Scientist: The target is the quinol monooxygenase YgiN from Flavobacteriaceae, possibly just one domain of it, and the binder is a nanobody, numbered sequentially rather than by an antibody scheme.

Target: MKKTIIAHFNVKEAKTTAFLKITKALVKDSNTEIGCITYRFFKEIDRENNYVIYEKYDNESAIEIHNNSKHFQRFIEAVPALLTKEPIIEIF

Starting design: QVQLQESGGGLVQAGGSLRLSCAASGSIASVESVGWYRQAPGKQREFVAISGFFSTNYAGSVKGRFTISRDNAKNTVYLQMNSLEPEDTAVYYCNVRRFGRDYWGQGTQVTVSA

Modelled complex:
């Protein structure tokens, strides 16, 4: 069954450039995954420092592959220091 | 469906240590979070520890004494509890959040004697 993930991030004002760089790399690599249907990165227009990653996968196994990937592991290691609070992750 | 089974509880003297284990029936390598909660008699279930993708957090009352960890090869979550106090007496529950759903174990009793 196809799965959709929406991840919400609030980024420290001084860390925006670093967050964009790391996240753009994640998006590029995630879109190379066989089971990743879409992996898109958005900024919320009227909310300073709010960002969203929209992800869609063929099935749960595709999510497990993504979550075990080197590009995702690098992201989760680097990103907490850049954020004001814990990301909100919604799965549908 | 994820089935969770806790073990390692028991009676321990104050100042002692216990290590709780939680065996999962499926892979925990890519779950959103793993965690531990506890419930003392007559009280609400309270947060103890959680390990997610981005951070690990502890209740203030256990920080520095308790450590959550996992062994993904064994599909097992651990809670190392050091410097135990009588106030830590409770039933401890393992939690796993997988694809937006929370799964709970049956609990294991921890009793800390003065």

How does the nanobody sit?

Colleague: Every structure and outcome here is a computed prediction, with no assay behind it. The nanobody lies against the target's helices and nearby strands. In CDR1, Ser30 rests on target Asn67 and hydrogen-bonds to it through the backbone, while Glu32 meets Ile91. In CDR2, Phe53 contacts target Asn67, Phe72 and Ile76; Phe54 nestles among Phe9, Phe75, Ile76, Pro80 and Pro87; and Ser55 hydrogen-bonds to Glu86. In CDR3, Arg98 forms a salt bridge with target Glu64, and Phe99 lies against Glu60 and Ile63.

Scientist: Taking that design as the reference, what does R98K do?

Colleague: It is predicted to be neutral. Lysine keeps the positive charge that pairs Arg98 with target Glu64, but the mutant has no reliable pose, so whether the bridge survives is unknown.

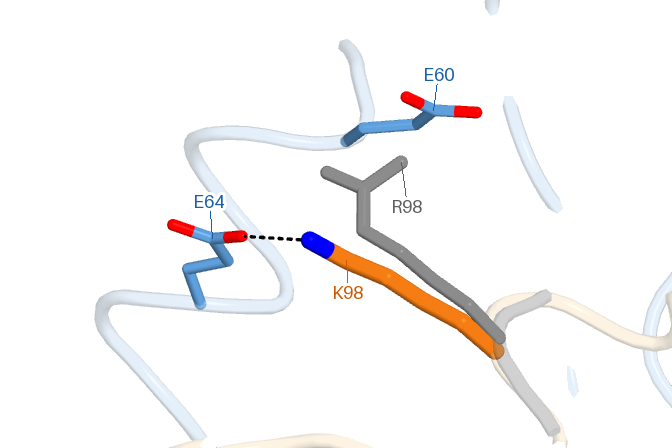
R98K beside Glu60 and Glu64, with the old side chain gray, the new one orange and target residues blue. Dashes in these pictures mark polar contacts in a single prediction; the text follows the consensus of the predictions, so the two can differ.

Scientist: What about R98W?

Colleague: Predicted affinity is lower. Tryptophan cannot form the salt bridge to target Glu64, which may be the cost in this setting, though the mutant's placement is uncertain.

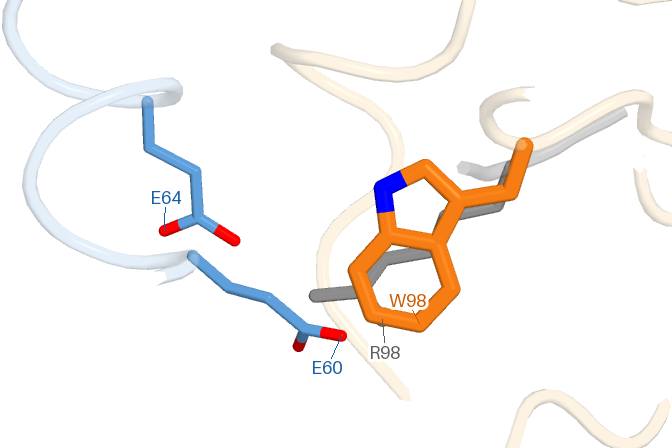
R98W laid onto the reference pose, near target Glu60 and Glu64.

Scientist: And S55G together with R98L?

Colleague: The pair is predicted to be deleterious. It removes both the hydroxyl near target Glu86 and the charge facing Glu64. No dependable pose emerges, and this mutant cannot separate the two effects.

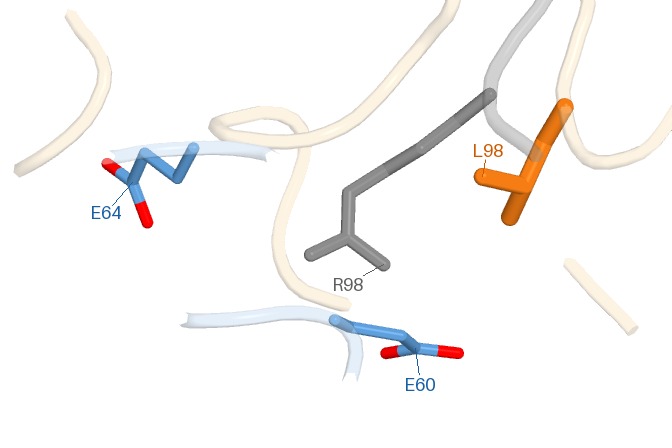
R98L with target Glu60 and Glu64.

Scientist: How does F99I fare in CDR3?

Colleague: It is predicted to be strongly beneficial, and becomes the reference. Ile99 touches target Glu60 and Ile63, just as phenylalanine does. A compact, branched side chain may fit against this helix more comfortably than a ring, but the contacts alone don't explain the gain.

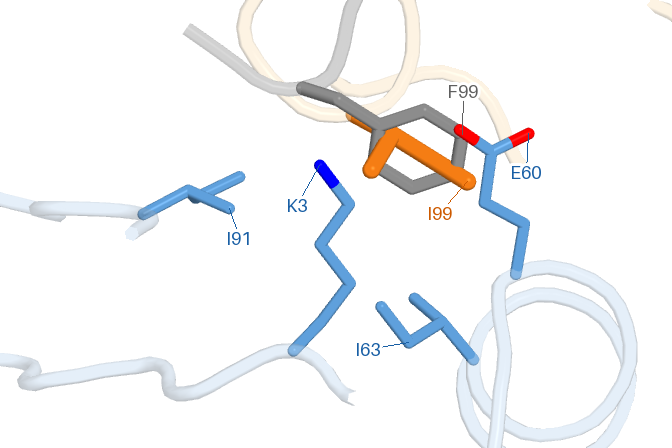
F99I among target Lys3, Glu60, Ile63 and Ile91.

Scientist: Then what happens with I99L?

Colleague: Predicted affinity falls, so isoleucine stays. Leucine also meets target Glu60 and Ile63. The two are isomers, which suggests that shape matters here, perhaps isoleucine's branching close to the backbone.

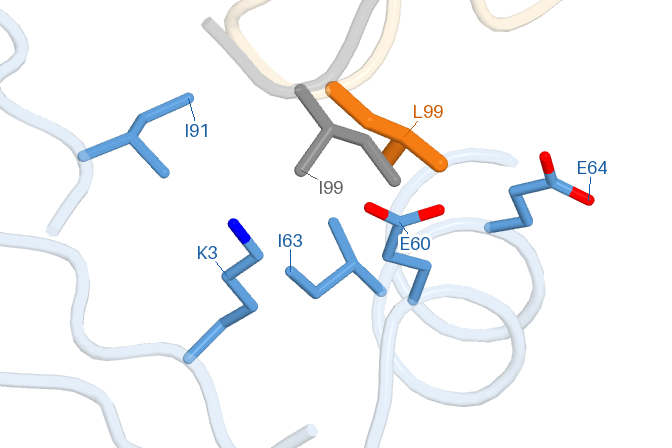
I99L with target Lys3, Glu60, Ile63, Glu64 and Ile91.

Scientist: What does F53Y do in CDR2?

Colleague: It is predicted to be damaging. Tyrosine still lies against target Phe72 and Ile76, reaches Ile89, and replaces the packing against Asn67 with a hydrogen bond. That bond may not repay the cost of taking a hydroxyl out of water and into a largely nonpolar site.

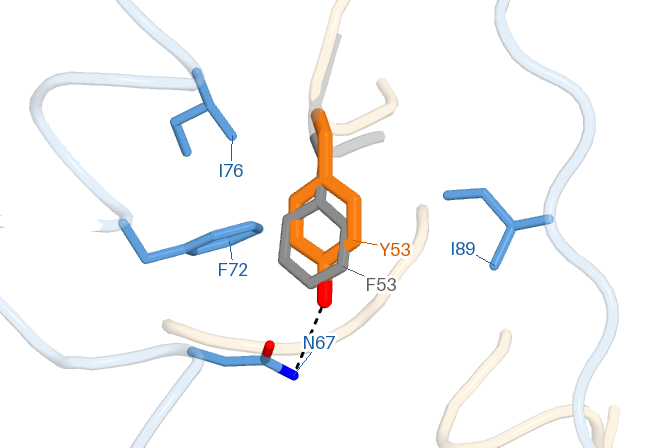
F53Y with target Asn67, Phe72, Ile76 and Ile89.

Scientist: Suppose S55H is combined with I99R?

Colleague: Predicted affinity is much lower. Histidine replaces the small hydrogen-bond partner of target Glu86, and arginine puts a long, charged chain where isoleucine meets Glu60 and Ile63. Either could fit poorly, and there is no trustworthy pose to consult.

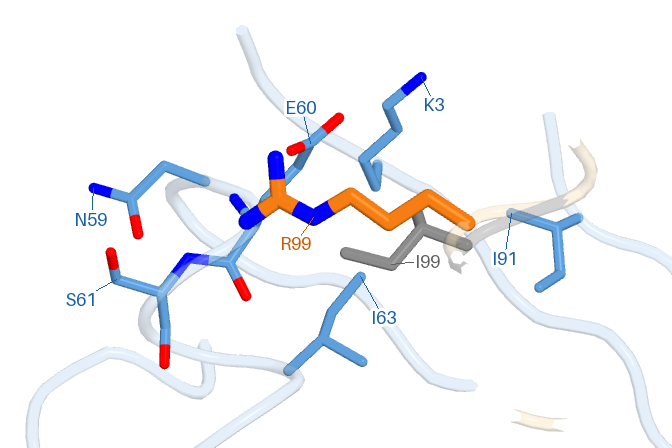
I99R laid onto the reference pose, near target Lys3, Asn59, Glu60, Ser61, Ile63 and Ile91.

Scientist: How about A29S with N57K?

Colleague: Together they are predicted to be advantageous, and both enter the reference. In CDR1, Ala29 only grazes target Asn68, whereas serine hydrogen-bonds to it. In CDR2, Asn57 has no lasting contact, while lysine brings a positive charge just within reach of target Glu86. Both are plausible contributors, but neither is tested alone.

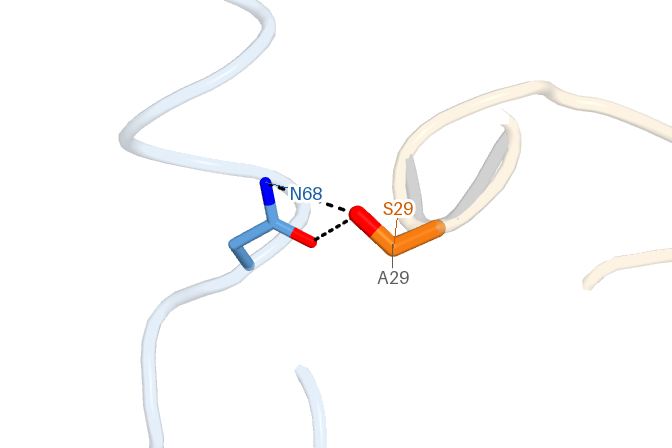
A29S beside target Asn68.

Scientist: What comes of F54Q with R98L?

Colleague: That mutant is predicted to be severely deleterious. Glutamine puts a polar amide in place of the ring filling the target's hydrophobic pocket. Leucine gives up the salt bridges that Arg98 makes in this reference, to both Glu60 and Glu64. The pose is unresolved, and the loss cannot be assigned to either substitution.

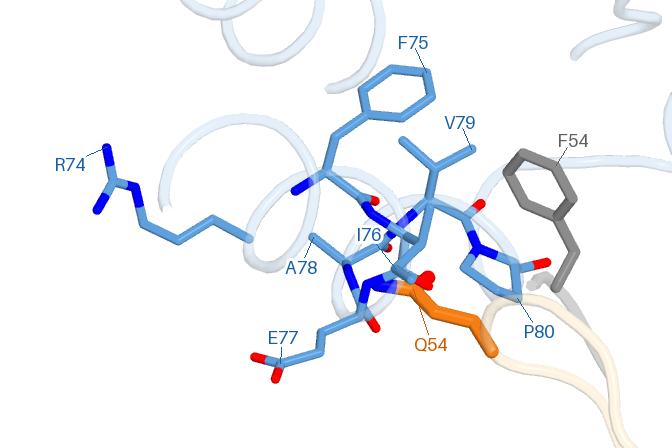
F54Q laid onto the reference pose, beside the target stretch from Arg74 to Pro80.

Scientist: And S30H in CDR1?

Colleague: Predicted affinity drops sharply. The backbone hydrogen bond to target Asn67 persists, but histidine leans on Asn68 instead of Glu64, where serine now rests. The ring may be too bulky for a position so close to the helix.

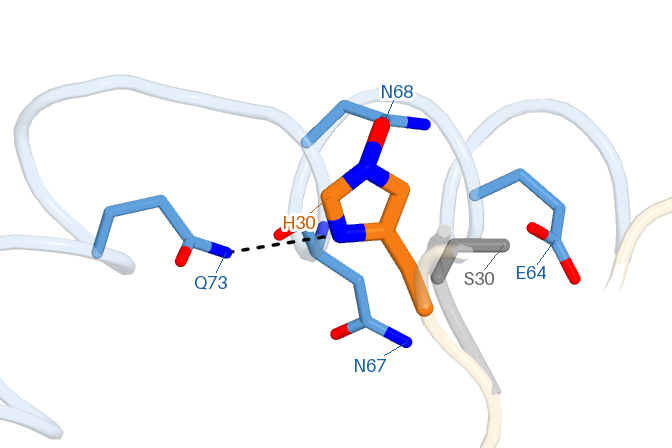
S30H with target Glu64, Asn67, Asn68 and Gln73.

Scientist: What is the effect of F53M?

Colleague: It is predicted to be very damaging. Methionine keeps target Phe72 but loses Asn67 and Ile76, so a flexible chain seems unable to cover the same surface as the ring. New contacts elsewhere don't compensate: binder Ser30 with Asn67, Phe54 with Val79, and a salt bridge from Lys57 to Glu86.

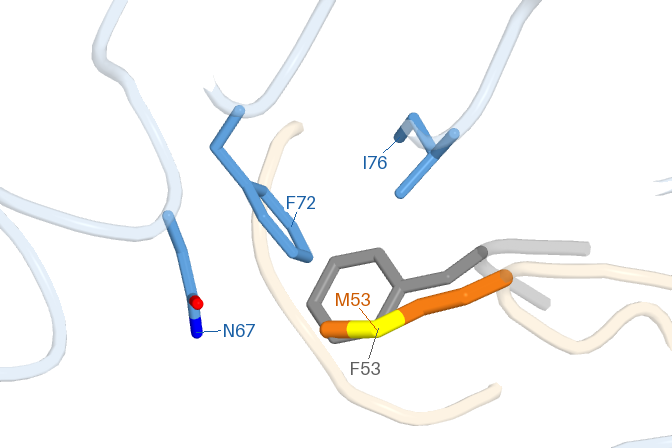
F53M with target Asn67, Phe72 and Ile76.

Scientist: What does S55G do by itself?

Colleague: Predicted affinity is far lower. The hydrogen bond to target Glu86 disappears, glycine holds no stable contact, and the nanobody shifts, with its Ile99 picking up target Ile91. Serine probably helps anchor CDR2, and glycine's flexibility may also loosen the loop.

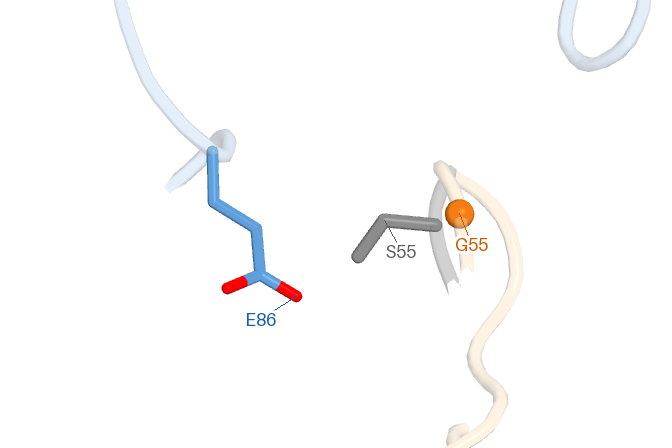
S55G beside target Glu86.

Scientist: And F54I, next door?

Colleague: It is predicted to be highly deleterious. Of the pocket residues, isoleucine keeps only Pro80, moving toward target Leu83, Lys85 and Glu86, with a backbone hydrogen bond to the last. As the pose shifts, binder Phe53 gains Glu86 and Pro87 and Glu32 gains Ile89, but Ser29 and Ser30 lose their hold on the helix. Hydrophobicity alone apparently cannot replace the ring's size and shape.

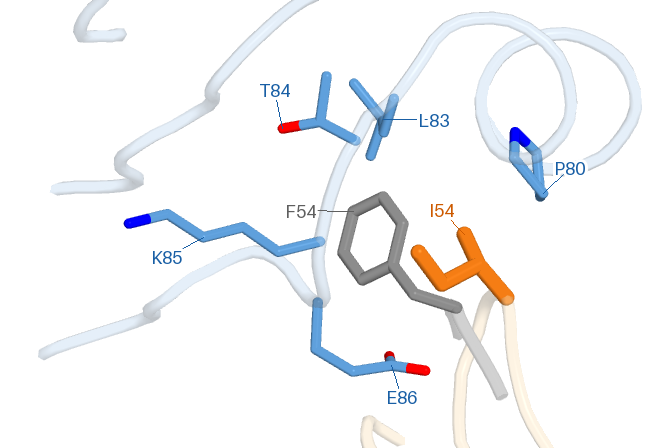
F54I with the old binder laid onto the new pose, showing target Pro80, Leu83, Thr84, Lys85 and Glu86.

Scientist: Where does F53H land?

Colleague: Predicted affinity is greatly reduced. Histidine is aromatic, but smaller and more polar than phenylalanine, and probably a poorer partner for target Phe72 and Ile76. The pose is too uncertain to check that.

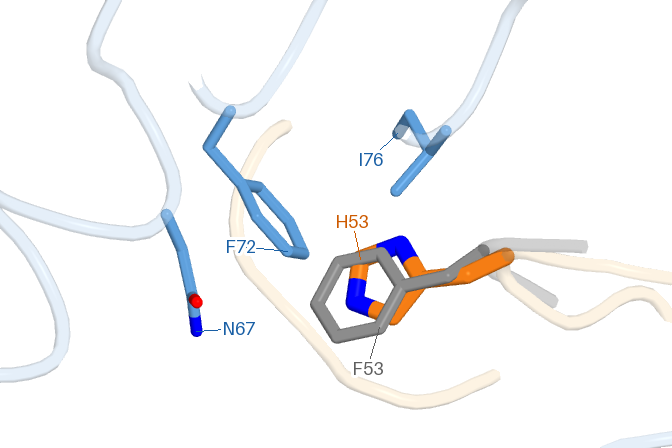
F53H near target Asn67, Phe72 and Ile76.

Scientist: What about S30T?

Colleague: It is predicted to be deleterious. Threonine keeps the contact with target Glu64 and the backbone bond to Asn67, and adds packing against Asn67 and Asn68, while binder Ile99 settles against Ile63. The added contacts don't explain a loss, though the extra methyl may crowd the site, as histidine might.

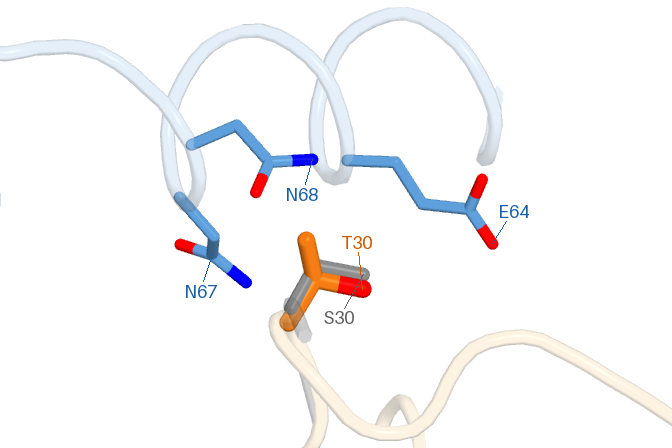
S30T with target Glu64, Asn67 and Asn68.

Scientist: How does R98W behave in the current reference?

Colleague: Here it is predicted to be beneficial, and it is carried forward. Tryptophan trades the salt bridges with target Glu60 and Glu64 for packing against Ile63 and Glu64, and neighboring Ile99 gains contact with target Lys3 and Ile63. The same substitution lowers predicted affinity in the starting design, so context matters. Perhaps having isoleucine at 99 leaves room for the indole, but positions 29 and 57 differ too.

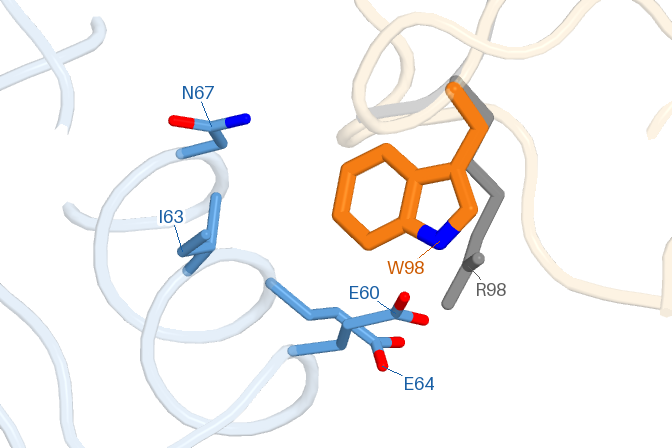
R98W with target Glu60, Ile63, Glu64 and Asn67.

Scientist: What happens with G100S and R101S, further along CDR3?

Colleague: Predicted affinity is lower. Position 100 only brushes target Ile91 with either residue, whereas Ser101 loses arginine's salt bridge to Glu60. That is the visible cost, but replacing glycine could also strain the loop.

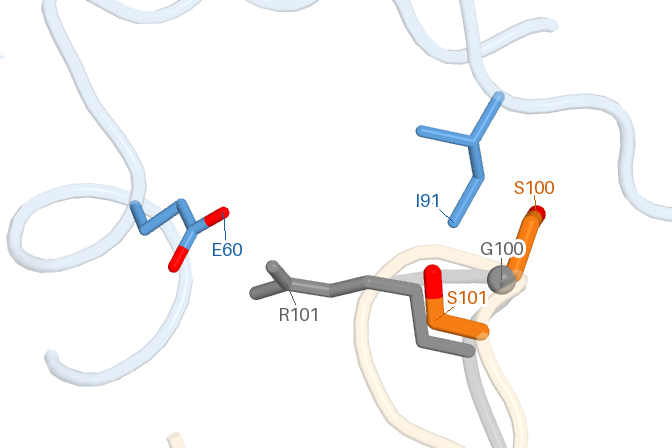
R101S and G100S with target Glu60 and Ile91.

Scientist: And W98Y with I99E?

Colleague: The combination is predicted to be heavily damaging. Tyrosine offers target Ile63 and Glu64 a smaller ring, and glutamate puts a negative charge where isoleucine meets Lys3, Ile63 and the acidic Glu60. Repulsion is plausible, but the pose is unreliable and the effects are inseparable.

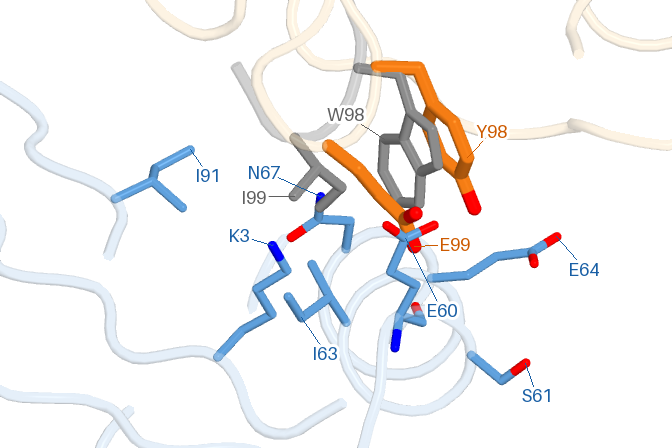
I99E and W98Y laid onto the reference pose, near target Lys3, Glu60, Ser61, Ile63, Glu64, Asn67 and Ile91.

Scientist: Which design is best overall?

Colleague: The one carrying A29S, N57K, R98W and F99I. Its predicted affinity is far higher than the starting design's, with moderate confidence in the modelled interface, where Lys57 now forms a salt bridge with target Glu86.

Final design: QVQLQESGGGLVQAGGSLRLSCAASGSISSVESVGWYRQAPGKQREFVAISGFFSTKYAGSVKGRFTISRDNAKNTVYLQMNSLEPEDTAVYYCNVRWIGRDYWGQGTQVTVSA

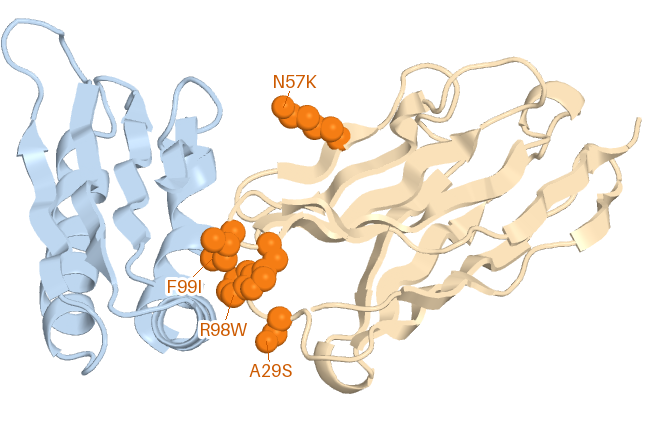
The final complex, with the target pale blue, the binder pale orange and side chains that differ from the start as orange spheres.

Scientist: So what does this target want from a binder?

Colleague: The predictions favor two phenylalanines in CDR2: Phe53 against target Asn67, Phe72 and Ile76, and Phe54 in the pocket of Phe9, Phe75, Ile76, Pro80 and Pro87. In CDR3, they favor Ile99 over leucine or phenylalanine against target Lys3, Glu60 and Ile63, with Trp98 alongside once the other substitutions are present.

Around those nonpolar contacts, they favor small serines: Ser55 bonding to target Glu86 and Ser30 fitting close to Glu64 and Asn67. Ser29 by target Asn68, Lys57 by Glu86 and Arg101 by Glu60 also look suitable, though their support comes only from paired substitutions.

They disfavor polar rings or methionine at binder position 53, giving up the ring at 54, glycine at 55, extra bulk at 30 and, less certainly, charge at 99. An added contact or hydrogen bond does not by itself mean higher predicted affinity.